Side-chain changes in a minibinder against a bacterial ester cyclase

The target is a bacterial ester cyclase, possibly a single domain of the protein, with this sequence: MSSEPLKMNVRRFIEQGFNRQDMAEFDRYFSPQVVDHALPPGMPAGREGRKRFAQAFFAAFPDIHVHIEDLLAEGDRTVARWSAHGTHQGELMGIPATGKTVNLTGIAIDRFENGQSVEHWEIIDQVGLMQQLGVMPAS

Its binding site is a largely nonpolar surface formed by loops, helices and a short stretch of strand. The binder is a 67-residue miniprotein with three helices, and it starts as: DDEELKKMAEEFLKLLEEHKLDEENAKQLFWFFKKAARQLGADDELLEELEKAFQKFLKKLEKKKKQ

Predicted complex (target, then binder):
């Protein structure tokens, strides 16, 4: 399987889905039964959990924007190294808006079947996120 | 340093109490906190200790909601 269609799919999702906050692109990109290893507890299983989690972030960071720094594909998997910036302007998990600018980095892995992500992993700079939100000390 | 991480956990739990978070929000924030603690070097034993402390916090939170 060529790596270019998978990489194009990831680019489209990030640029048209995530950065434009378009839930129809989430429905196109994720399988309804995606196994998402990067969701906190209390989220629905599958695509609905990913959508709900993303919507919580969009409400908290209305201006959030993701840049792809590296994008690789091998077999049925992609690896995206990304950076993101936004302003904490809404409530997030009960923490009121801080007005602070956040800058984050992360790496996501997706496994695809029939053009849709069926399994998702992600690691982010978690210490940086918590510190920038004011819920962990910066030292 | 386990001692520093435990201090950060105490400060984190105090912050959750000050914001009067519901159980769902507290669980989600703690999940993020555990990931941050792992990135700062917490081993499995320390994370289990932090989980036990959080469960005590949740019981405290539940009692307050019933009053």
């Amino acid at each position: 399987m060529s790596s270019e269609p998978l990489k194009m799919n990831v680019r489209r999702f990030i640029e048209q889905g995530f950065n434009r906050q378009d839930m129809a692109e989430f429905d196109r990109y994720f399988s309804p039964q995606v196994v998402d290893h990067a969701l906190p507890p209390g989220m629905p299983a599958g695509r609905e959990g990913r959508k709900r989690f993303a919507q919580a972030f969009f409400a908290a960071f209305p201006d959030i924007h993701v840049h792809i720094e590296d994008l690789l594909a091998e077999g049925d998997r992609t690896v995206a190294r990304w950076s993101a910036h936004g302003t904490h302007q809404g409530e997030l998990m009960g923490i009121p808006a801080t007005g602070k600018t956040v800058n984050l980095t992360g790496i996501a892995i997706d496994r695809f079947e029939n053009g849709q992500s069926v399994e998702h992993w992600e690691i982010i700079d978690q210490v940086g996120l918590m510190q920038q939100l004011g819920v962990m000390p910066a030292s | 340093d386990d001692e520093e991480l435990k201090k950060m956990a105490e400060e984190f739990l105090k912050l959750l109490e000050e914001h009067k978070l519901d159980e769902e929000n507290a669980k989600q924030l703690f999940w993020f906190f555990k990931k941050a603690a792992r990135q700062l070097g917490a081993d499995d034993e320390l994370l289990e200790e932090l989980e036990k402390a959080f469960q005590k916090f949740l019981k405290k939170l539940e009692k307050k909601k019933k009053q």

In the starting complex, binder helix 1 lies against target Ile95, Pro96, Met130 and the loop from Val135 to Pro137. Helix 2 runs from target Met93, past the loop from Ala38 to Pro41, to Gln126 and Val127.

All structures and binding effects described here come from computational prediction, not laboratory measurement. Each variant is made from, and compared with, the best design so far, called the reference. Substitutions always refer to the binder.

1. What does F32V do in the middle of helix 2? It is predicted to diminish binding. Binder Phe32 touches target Phe53, Met93, Gln126, Leu129 and Met130, whereas valine reaches only the methionines. The short, branched side chain probably leaves this hollow underfilled, and new contacts from binder Asn25 and Phe33 do not make up for it. The starting design remains the reference.

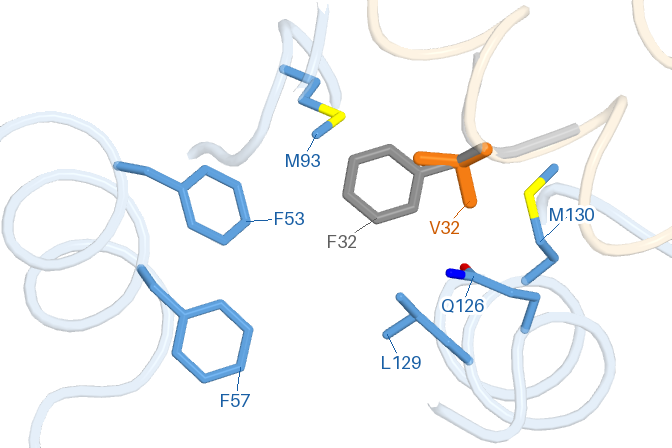
F32V among target Phe53, Met93, Gln126, Leu129 and Met130, with the old side chain gray, the new one orange and target residues blue. Throughout, dashed lines are the polar contacts of just the one model drawn; the discussion ignores those that don't recur across predictions.

2. How does N25L+L40I fare, with a substitution toward each end of helix 2? Predicted affinity falls sharply, and the pair is dropped. In the reference, binder Asn25 rests on target Met93 and binder Leu40 on target Val127. The variant cannot be placed reliably on the target, so there are no new contacts to interpret, and neither substitution can be blamed alone.

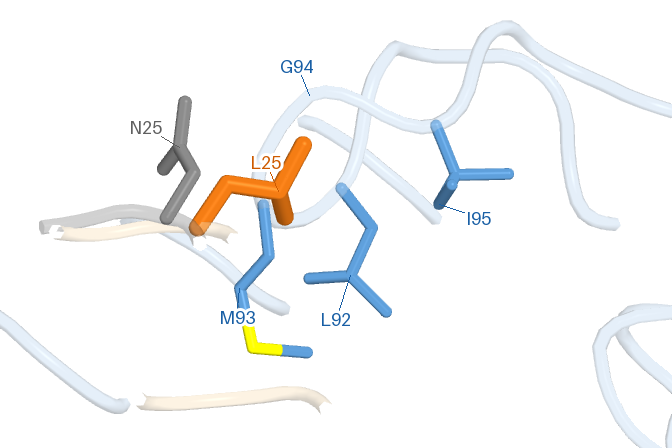
N25L, overlaid on the earlier design's pose, beside target Leu92, Met93, Gly94 and Ile95.

3. What about F32D+K35T, a turn apart on the same helix? The pair is predicted to be severely damaging and is set aside. It replaces the binder's Phe32 ring and the Lys35 chain that lies along target Gln126, and no dependable complex emerges. Burying a charged aspartate among nonpolar groups is a plausible cost, though the threonine may also contribute.

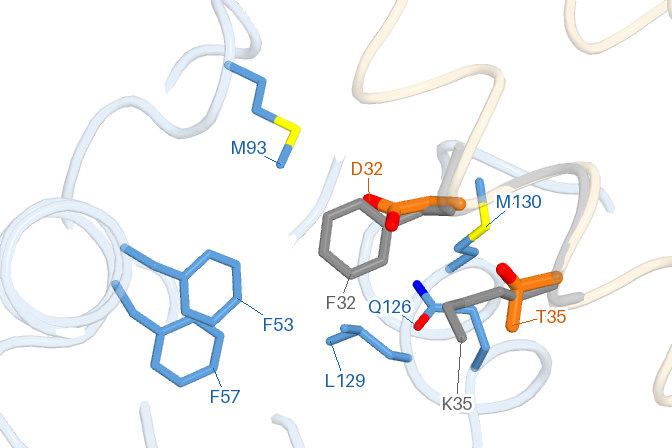
F32D+K35T with target Phe53, Phe57, Met93, Gln126, Leu129 and Met130.

4. And if that phenylalanine becomes methionine, in F32M? Predicted affinity rises, making this variant the reference. Binder Met32 gives up target Phe53 but retains Met93, Gln126, Leu129 and Met130, while binder Phe33 picks up target Met130. Methionine is nonpolar, longer than valine and more flexible than phenylalanine, so it may fill the hollow while letting its neighbors settle.

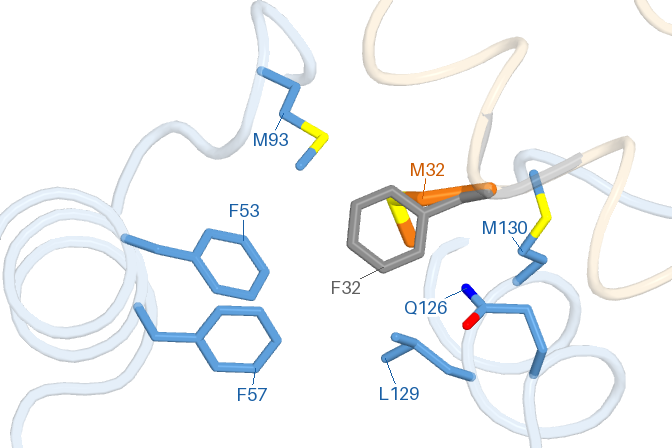
F32M with target Phe53, Phe57, Met93, Gln126, Leu129 and Met130.

5. What follows from L15Y+L21I, in helix 1 and the loop after it? Together they are predicted to boost binding, and both join Met32 in the reference. Binder Tyr15 meets target Val135 and binder Ile21 meets target Gly94, just as the leucines do. Elsewhere, binder Phe12 gains target Val135, and binder His19 loses target Ile95. The fit against these target loops may be closer, but the contacts single out neither substitution.

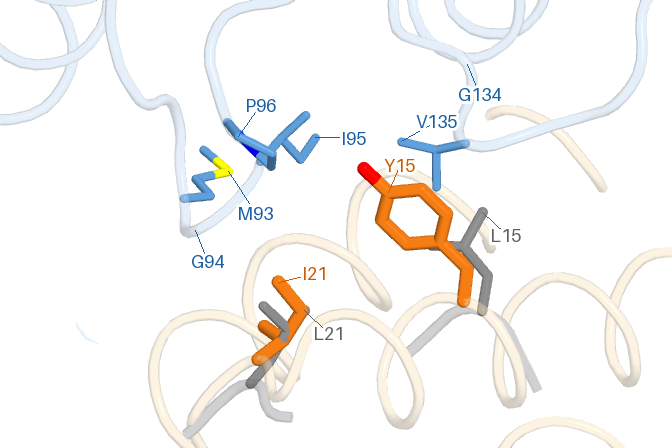
L15Y+L21I near target Gly94, Ile95, Pro96, Gly134 and Val135.

6. How does this reference respond to F12Y+Q39L? Predicted affinity falls steeply, so neither is kept. In the reference, binder Phe12 sits against target Met130 and Val135, and binder Gln39 hydrogen-bonds to the target backbone at Ile124, Gln126 and Val127. The variant has no trustworthy placement. A leucine side chain cannot form hydrogen bonds, which may explain the loss, but the tyrosine hydroxyl could also be unwelcome among nonpolar neighbors.

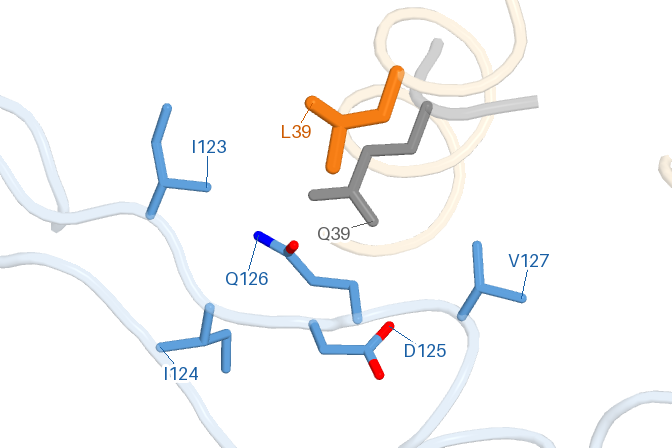
Q39L beside the target segment from Ile123 to Val127.

7. What happens with L29Y, on helix 2? It is predicted to diminish binding, and the leucine stays. Like Leu29, binder Tyr29 touches target Met93 and Ile95, and it adds target Val135 and a hydrogen bond to the backbone of target Leu92. Binder Glu11, Tyr15 and Ile21 gain contacts too, but binder Met32 loses target Met93. Perhaps the bulky ring disturbs the central packing; a longer list of contacts need not mean a better fit.

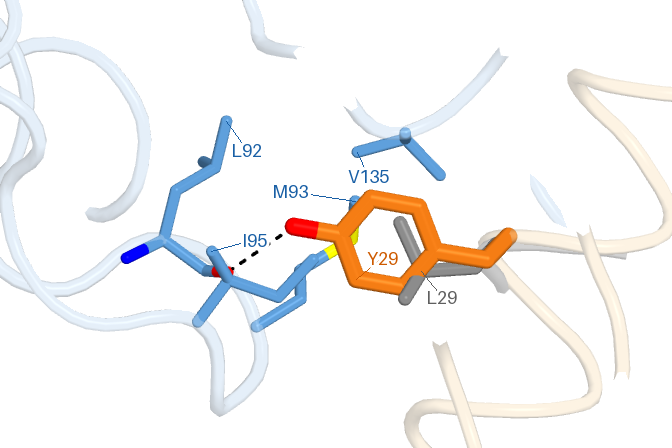
L29Y with target Leu92, Met93, Ile95 and Val135.

8. Where does E11A, on helix 1, leave the design? Predicted affinity is about the same, and the reference stands. Binder Glu11 only grazes target Pro137, and so does the alanine. Neither the charge nor the length of this peripheral side chain seems to matter much.

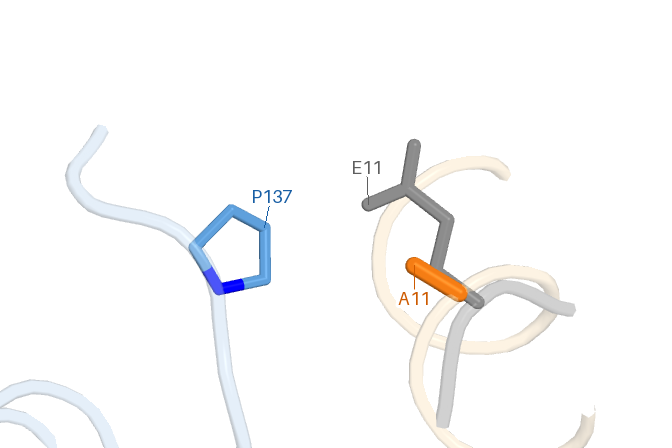
E11A near target Pro137.

9. What is the effect of F12E+N25V? The combination is predicted to be highly damaging and is discarded. Binder Phe12 normally lies against target Met130 and Val135, and binder Asn25 against target Met93, but the variant's position is too uncertain to assign contacts. Glutamate would bring charge to a greasy patch, and valine is a relatively poor helix former. Either or both could be responsible.

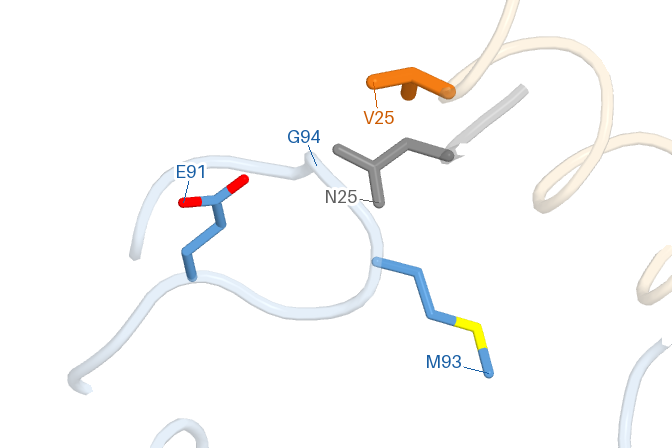
N25V beside target Glu91, Met93 and Gly94.

10. What comes of adding a hydroxyl to a helix 2 ring, through F33Y? It is predicted to be tolerated, with no clear gain, so the phenylalanine is retained. Either ring at binder position 33 touches target Met130 and Met136. The shared aromatic surface presumably does the packing, with room to spare for the hydroxyl.

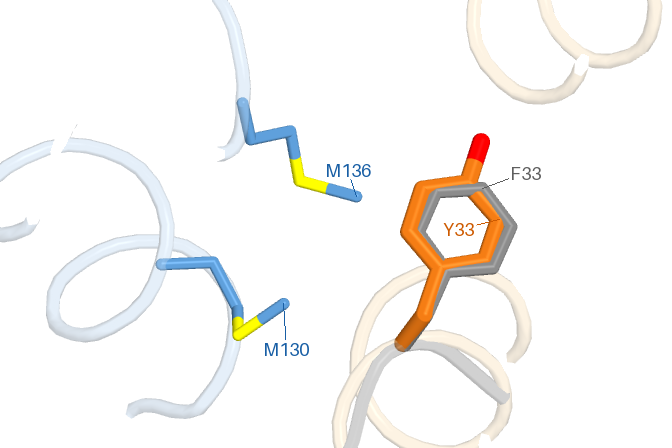
F33Y with target Met130 and Met136.

11. How does the binder fare with the phenylalanines of Y15F+N25F? Predicted affinity falls a long way, and the reference is unchanged. Binder Phe15 keeps target Val135 and adds Ile95 and Gly134, while binder Phe25 keeps target Met93 and adds Gly94. These contacts do not explain the loss. Each variant so far that replaces binder Asn25 with a nonpolar residue does badly, which is suggestive, but each carries another substitution as well.

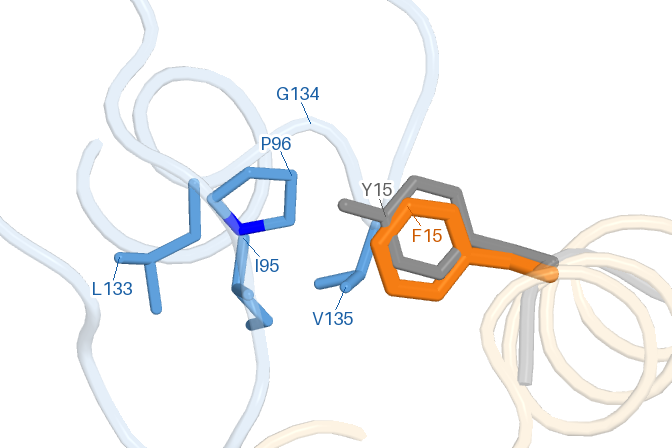
Y15F among target Ile95, Pro96, Leu133, Gly134 and Val135.

12. What should we expect from L29F+K35L, both on helix 2? They are predicted to diminish binding greatly and are not carried forward. Binder Phe29 adds target Leu92 and Val135 to the existing Met93 and Ile95 contacts, and binder Leu35 still meets target Gln126. However, binder His19 leaves target Pro96, and binder Gln28 loses its hydrogen bond to the backbone of target Pro41. As with L29Y, a ring here may shift the binder, though the part played by K35L is unresolved.

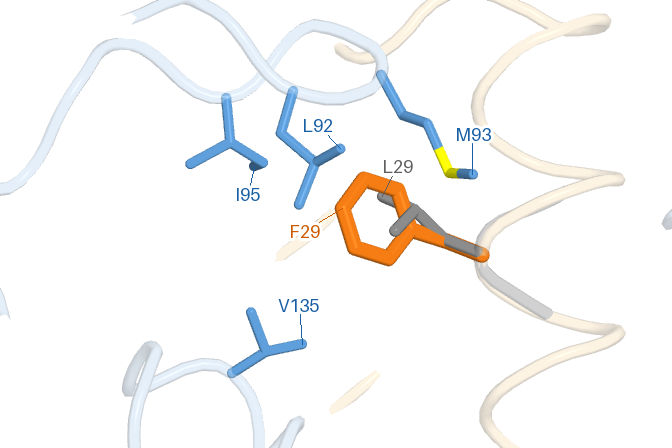
L29F with target Leu92, Met93, Ile95 and Val135.

13. What does methionine do in place of the helix 2 tryptophan, in W31M? It is predicted to be very damaging, so the tryptophan stays. Binder Trp31 spreads across target Ala38, Leu39, Pro40 and Pro41, whereas methionine touches only Pro41. Binder Gln28 also loses target Pro40, and binder His19 loses target Pro96. Flat aromatic faces pack well against prolines, and a slender chain probably cannot cover this loop as the indole ring does.

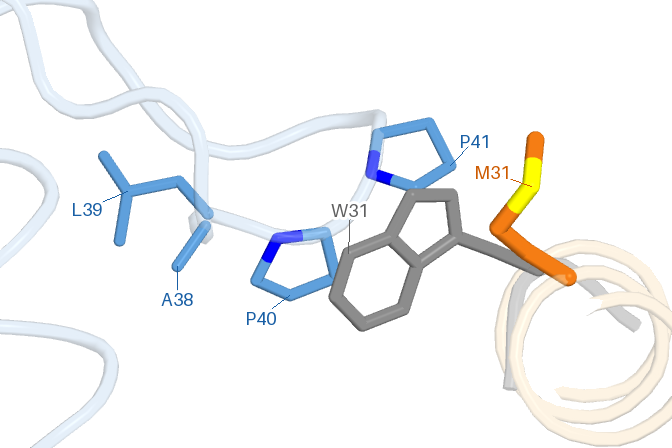
W31M beside target Ala38, Leu39, Pro40 and Pro41.

14. And E62A, on helix 3? Predicted affinity hardly moves, and the substitution is not adopted. Neither glutamate nor alanine at binder position 62 has a lasting contact with the target. Both suit a helix, so the exchange probably leaves the fold and the interface much as they are.

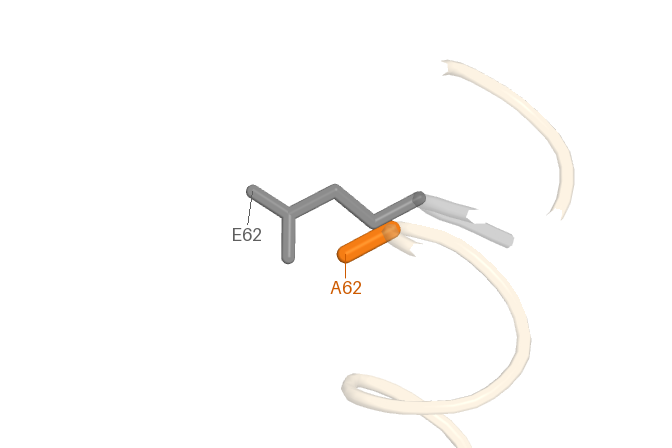
E62A, with no target residue close enough to be drawn.

15. What does Q28Y bring to helix 2? It is predicted to be advantageous, and the variant becomes the reference. Binder Gln28 touches target Pro40 and Met93 and hydrogen-bonds to the backbone of target Pro41. Tyrosine gives up that bond, keeps the packing and adds target Met43. Binder Trp31 and Met32 now reach target Phe53, and Met32 also gains target Phe57 while losing Leu129; binder Phe33 loses target Met130. Fuller nonpolar packing on this side of the site seems to outweigh the losses.

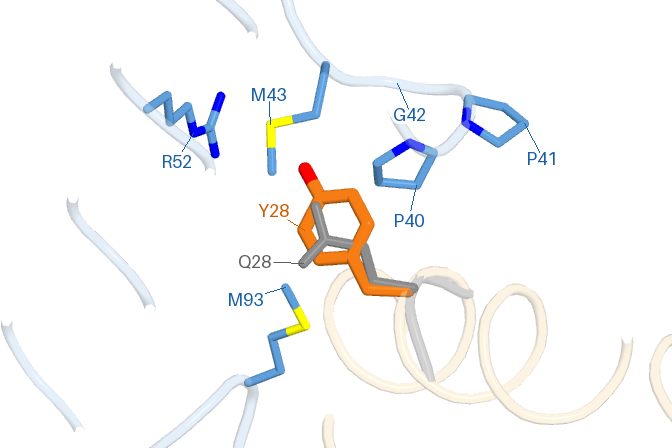
Q28Y among target Pro40, Pro41, Gly42, Met43, Arg52 and Met93.

16. How does A53R, which adds a long, positive side chain to helix 3, affect the design? It is predicted to be tolerated, without clear benefit, and the reference keeps alanine. Binder residue 53 makes no persistent contact with the target in either form, so the charge apparently finds no partner there.

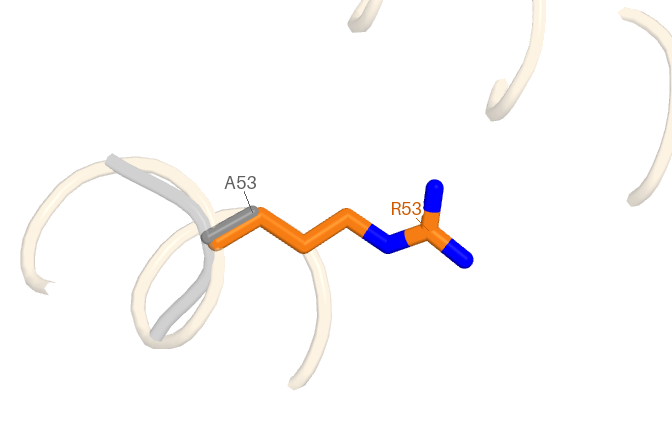
A53R, with no target residue near enough to show.

17. What about A37M, late in helix 2? Predicted affinity stays roughly level, and the reference holds. Binder residue 37 does not steadily engage the target as alanine or as methionine. Other contacts shuffle: binder Met32 trades target Phe53 and Phe57 for Leu129, binder Phe33 regains target Met130, and binder Met8 loses target Met136. These packing arrangements may be nearly equivalent, which cautions against crediting any one of those contacts.

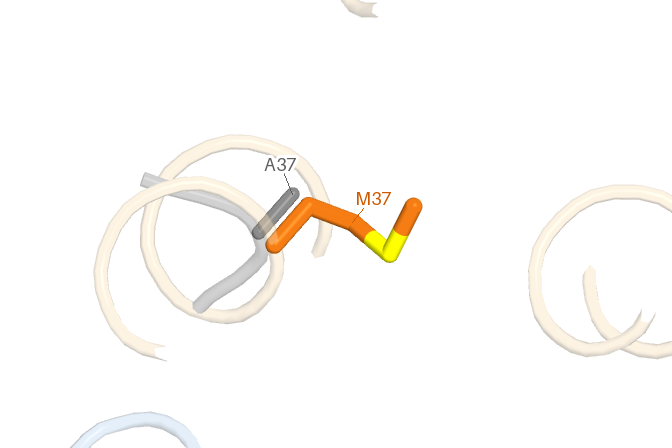
A37M, with no target residue within drawing range.

18. What results from reversing a charge on helix 3, through E45K? Predicted affinity is essentially unchanged, and the glutamate remains. Neither side chain at binder position 45 stays in touch with the target, which probably explains why the sign of the charge matters so little.

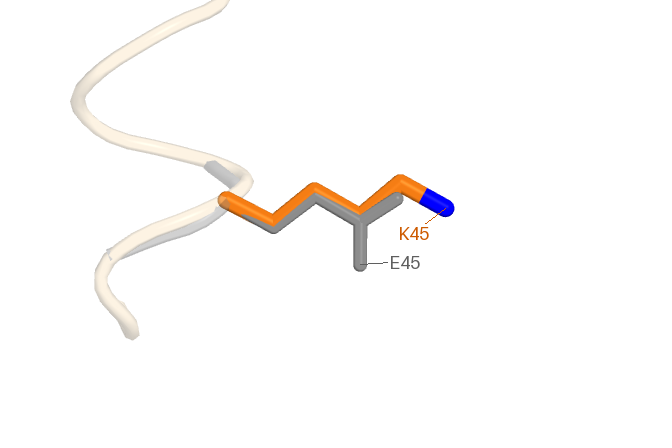
E45K, with no target residue close enough to appear.

19. How does F12L, one nonpolar side chain for another on helix 1, turn out? It is predicted to diminish binding and is not kept. Binder Phe12 nestles against target Met130 and Val135, while leucine merely brushes Val135. Binder Met8, His19 and Met32 lose target Met136, Pro96 and Phe53 respectively, although binder Asn25 gains target Gly94 and Met32 regains target Leu129. Nonpolar character alone seems insufficient here without the ring's size and reach.

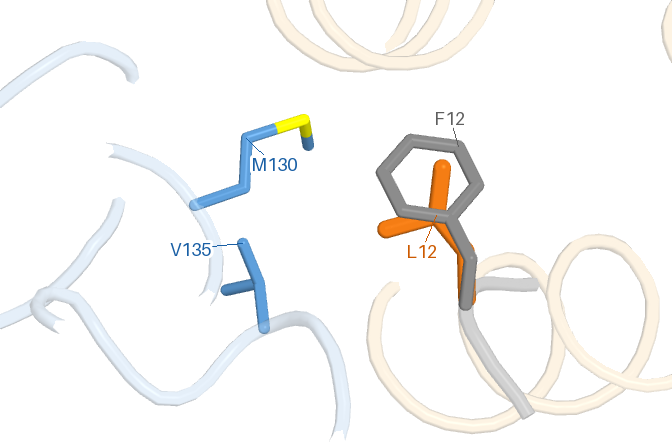
F12L with target Met130 and Val135.

The best design overall is variant 15, which carries L15Y+L21I+Q28Y+F32M. Its complex is modelled with confidence, and its predicted binding is far better than that of the starting design. Its sequence is: DDEELKKMAEEFLKYLEEHKIDEENAKYLFWMFKKAARQLGADDELLEELEKAFQKFLKKLEKKKKQ

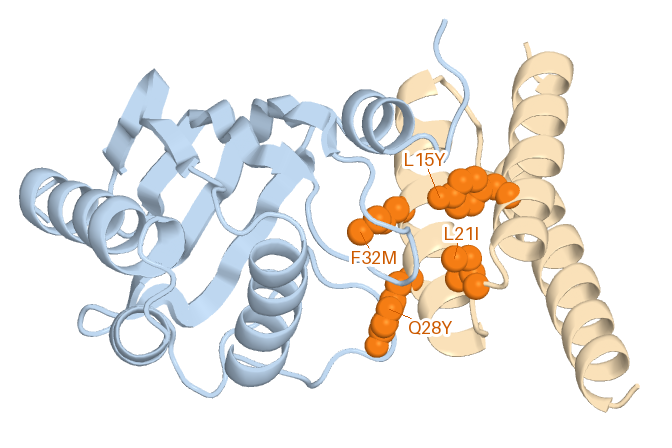
The whole final complex, with the target pale blue, the binder pale orange and the side chains that differ from the start as orange spheres.

What, then, does this target want from a binder? The predictions favor a mostly nonpolar face on helix 2, with shapes matched to the site. Binder Trp31 and Tyr28 supply broad rings for the target loop around Pro40. At binder position 32, flexible methionine is preferred to phenylalanine, and phenylalanine to valine, for the hollow by target Met93 and Met130. Binder position 29 does better with leucine than with tyrosine. From helix 1, binder Phe12 covers target Met130 and Val135, while binder Tyr15 and the loop residue Ile21 are favored as a pair.

Polar residues flank this core. In the final model, binder Gln39 hydrogen-bonds to the target backbone, and binder Glu24 forms a salt bridge with target Arg52, although no variant tests that bridge. Keeping binder Asn25, Lys35 and Gln39 looks prudent, with the caveat that each is changed only alongside another residue. The substitutions tried at binder positions 11, 33, 37, 45, 53 and 62 make little predicted difference. The predictions argue against giving up the binder's rings at 12 and 31, shortening the side chain at 32, crowding 29 with a ring and, less certainly, placing negative charge at 12 or 32.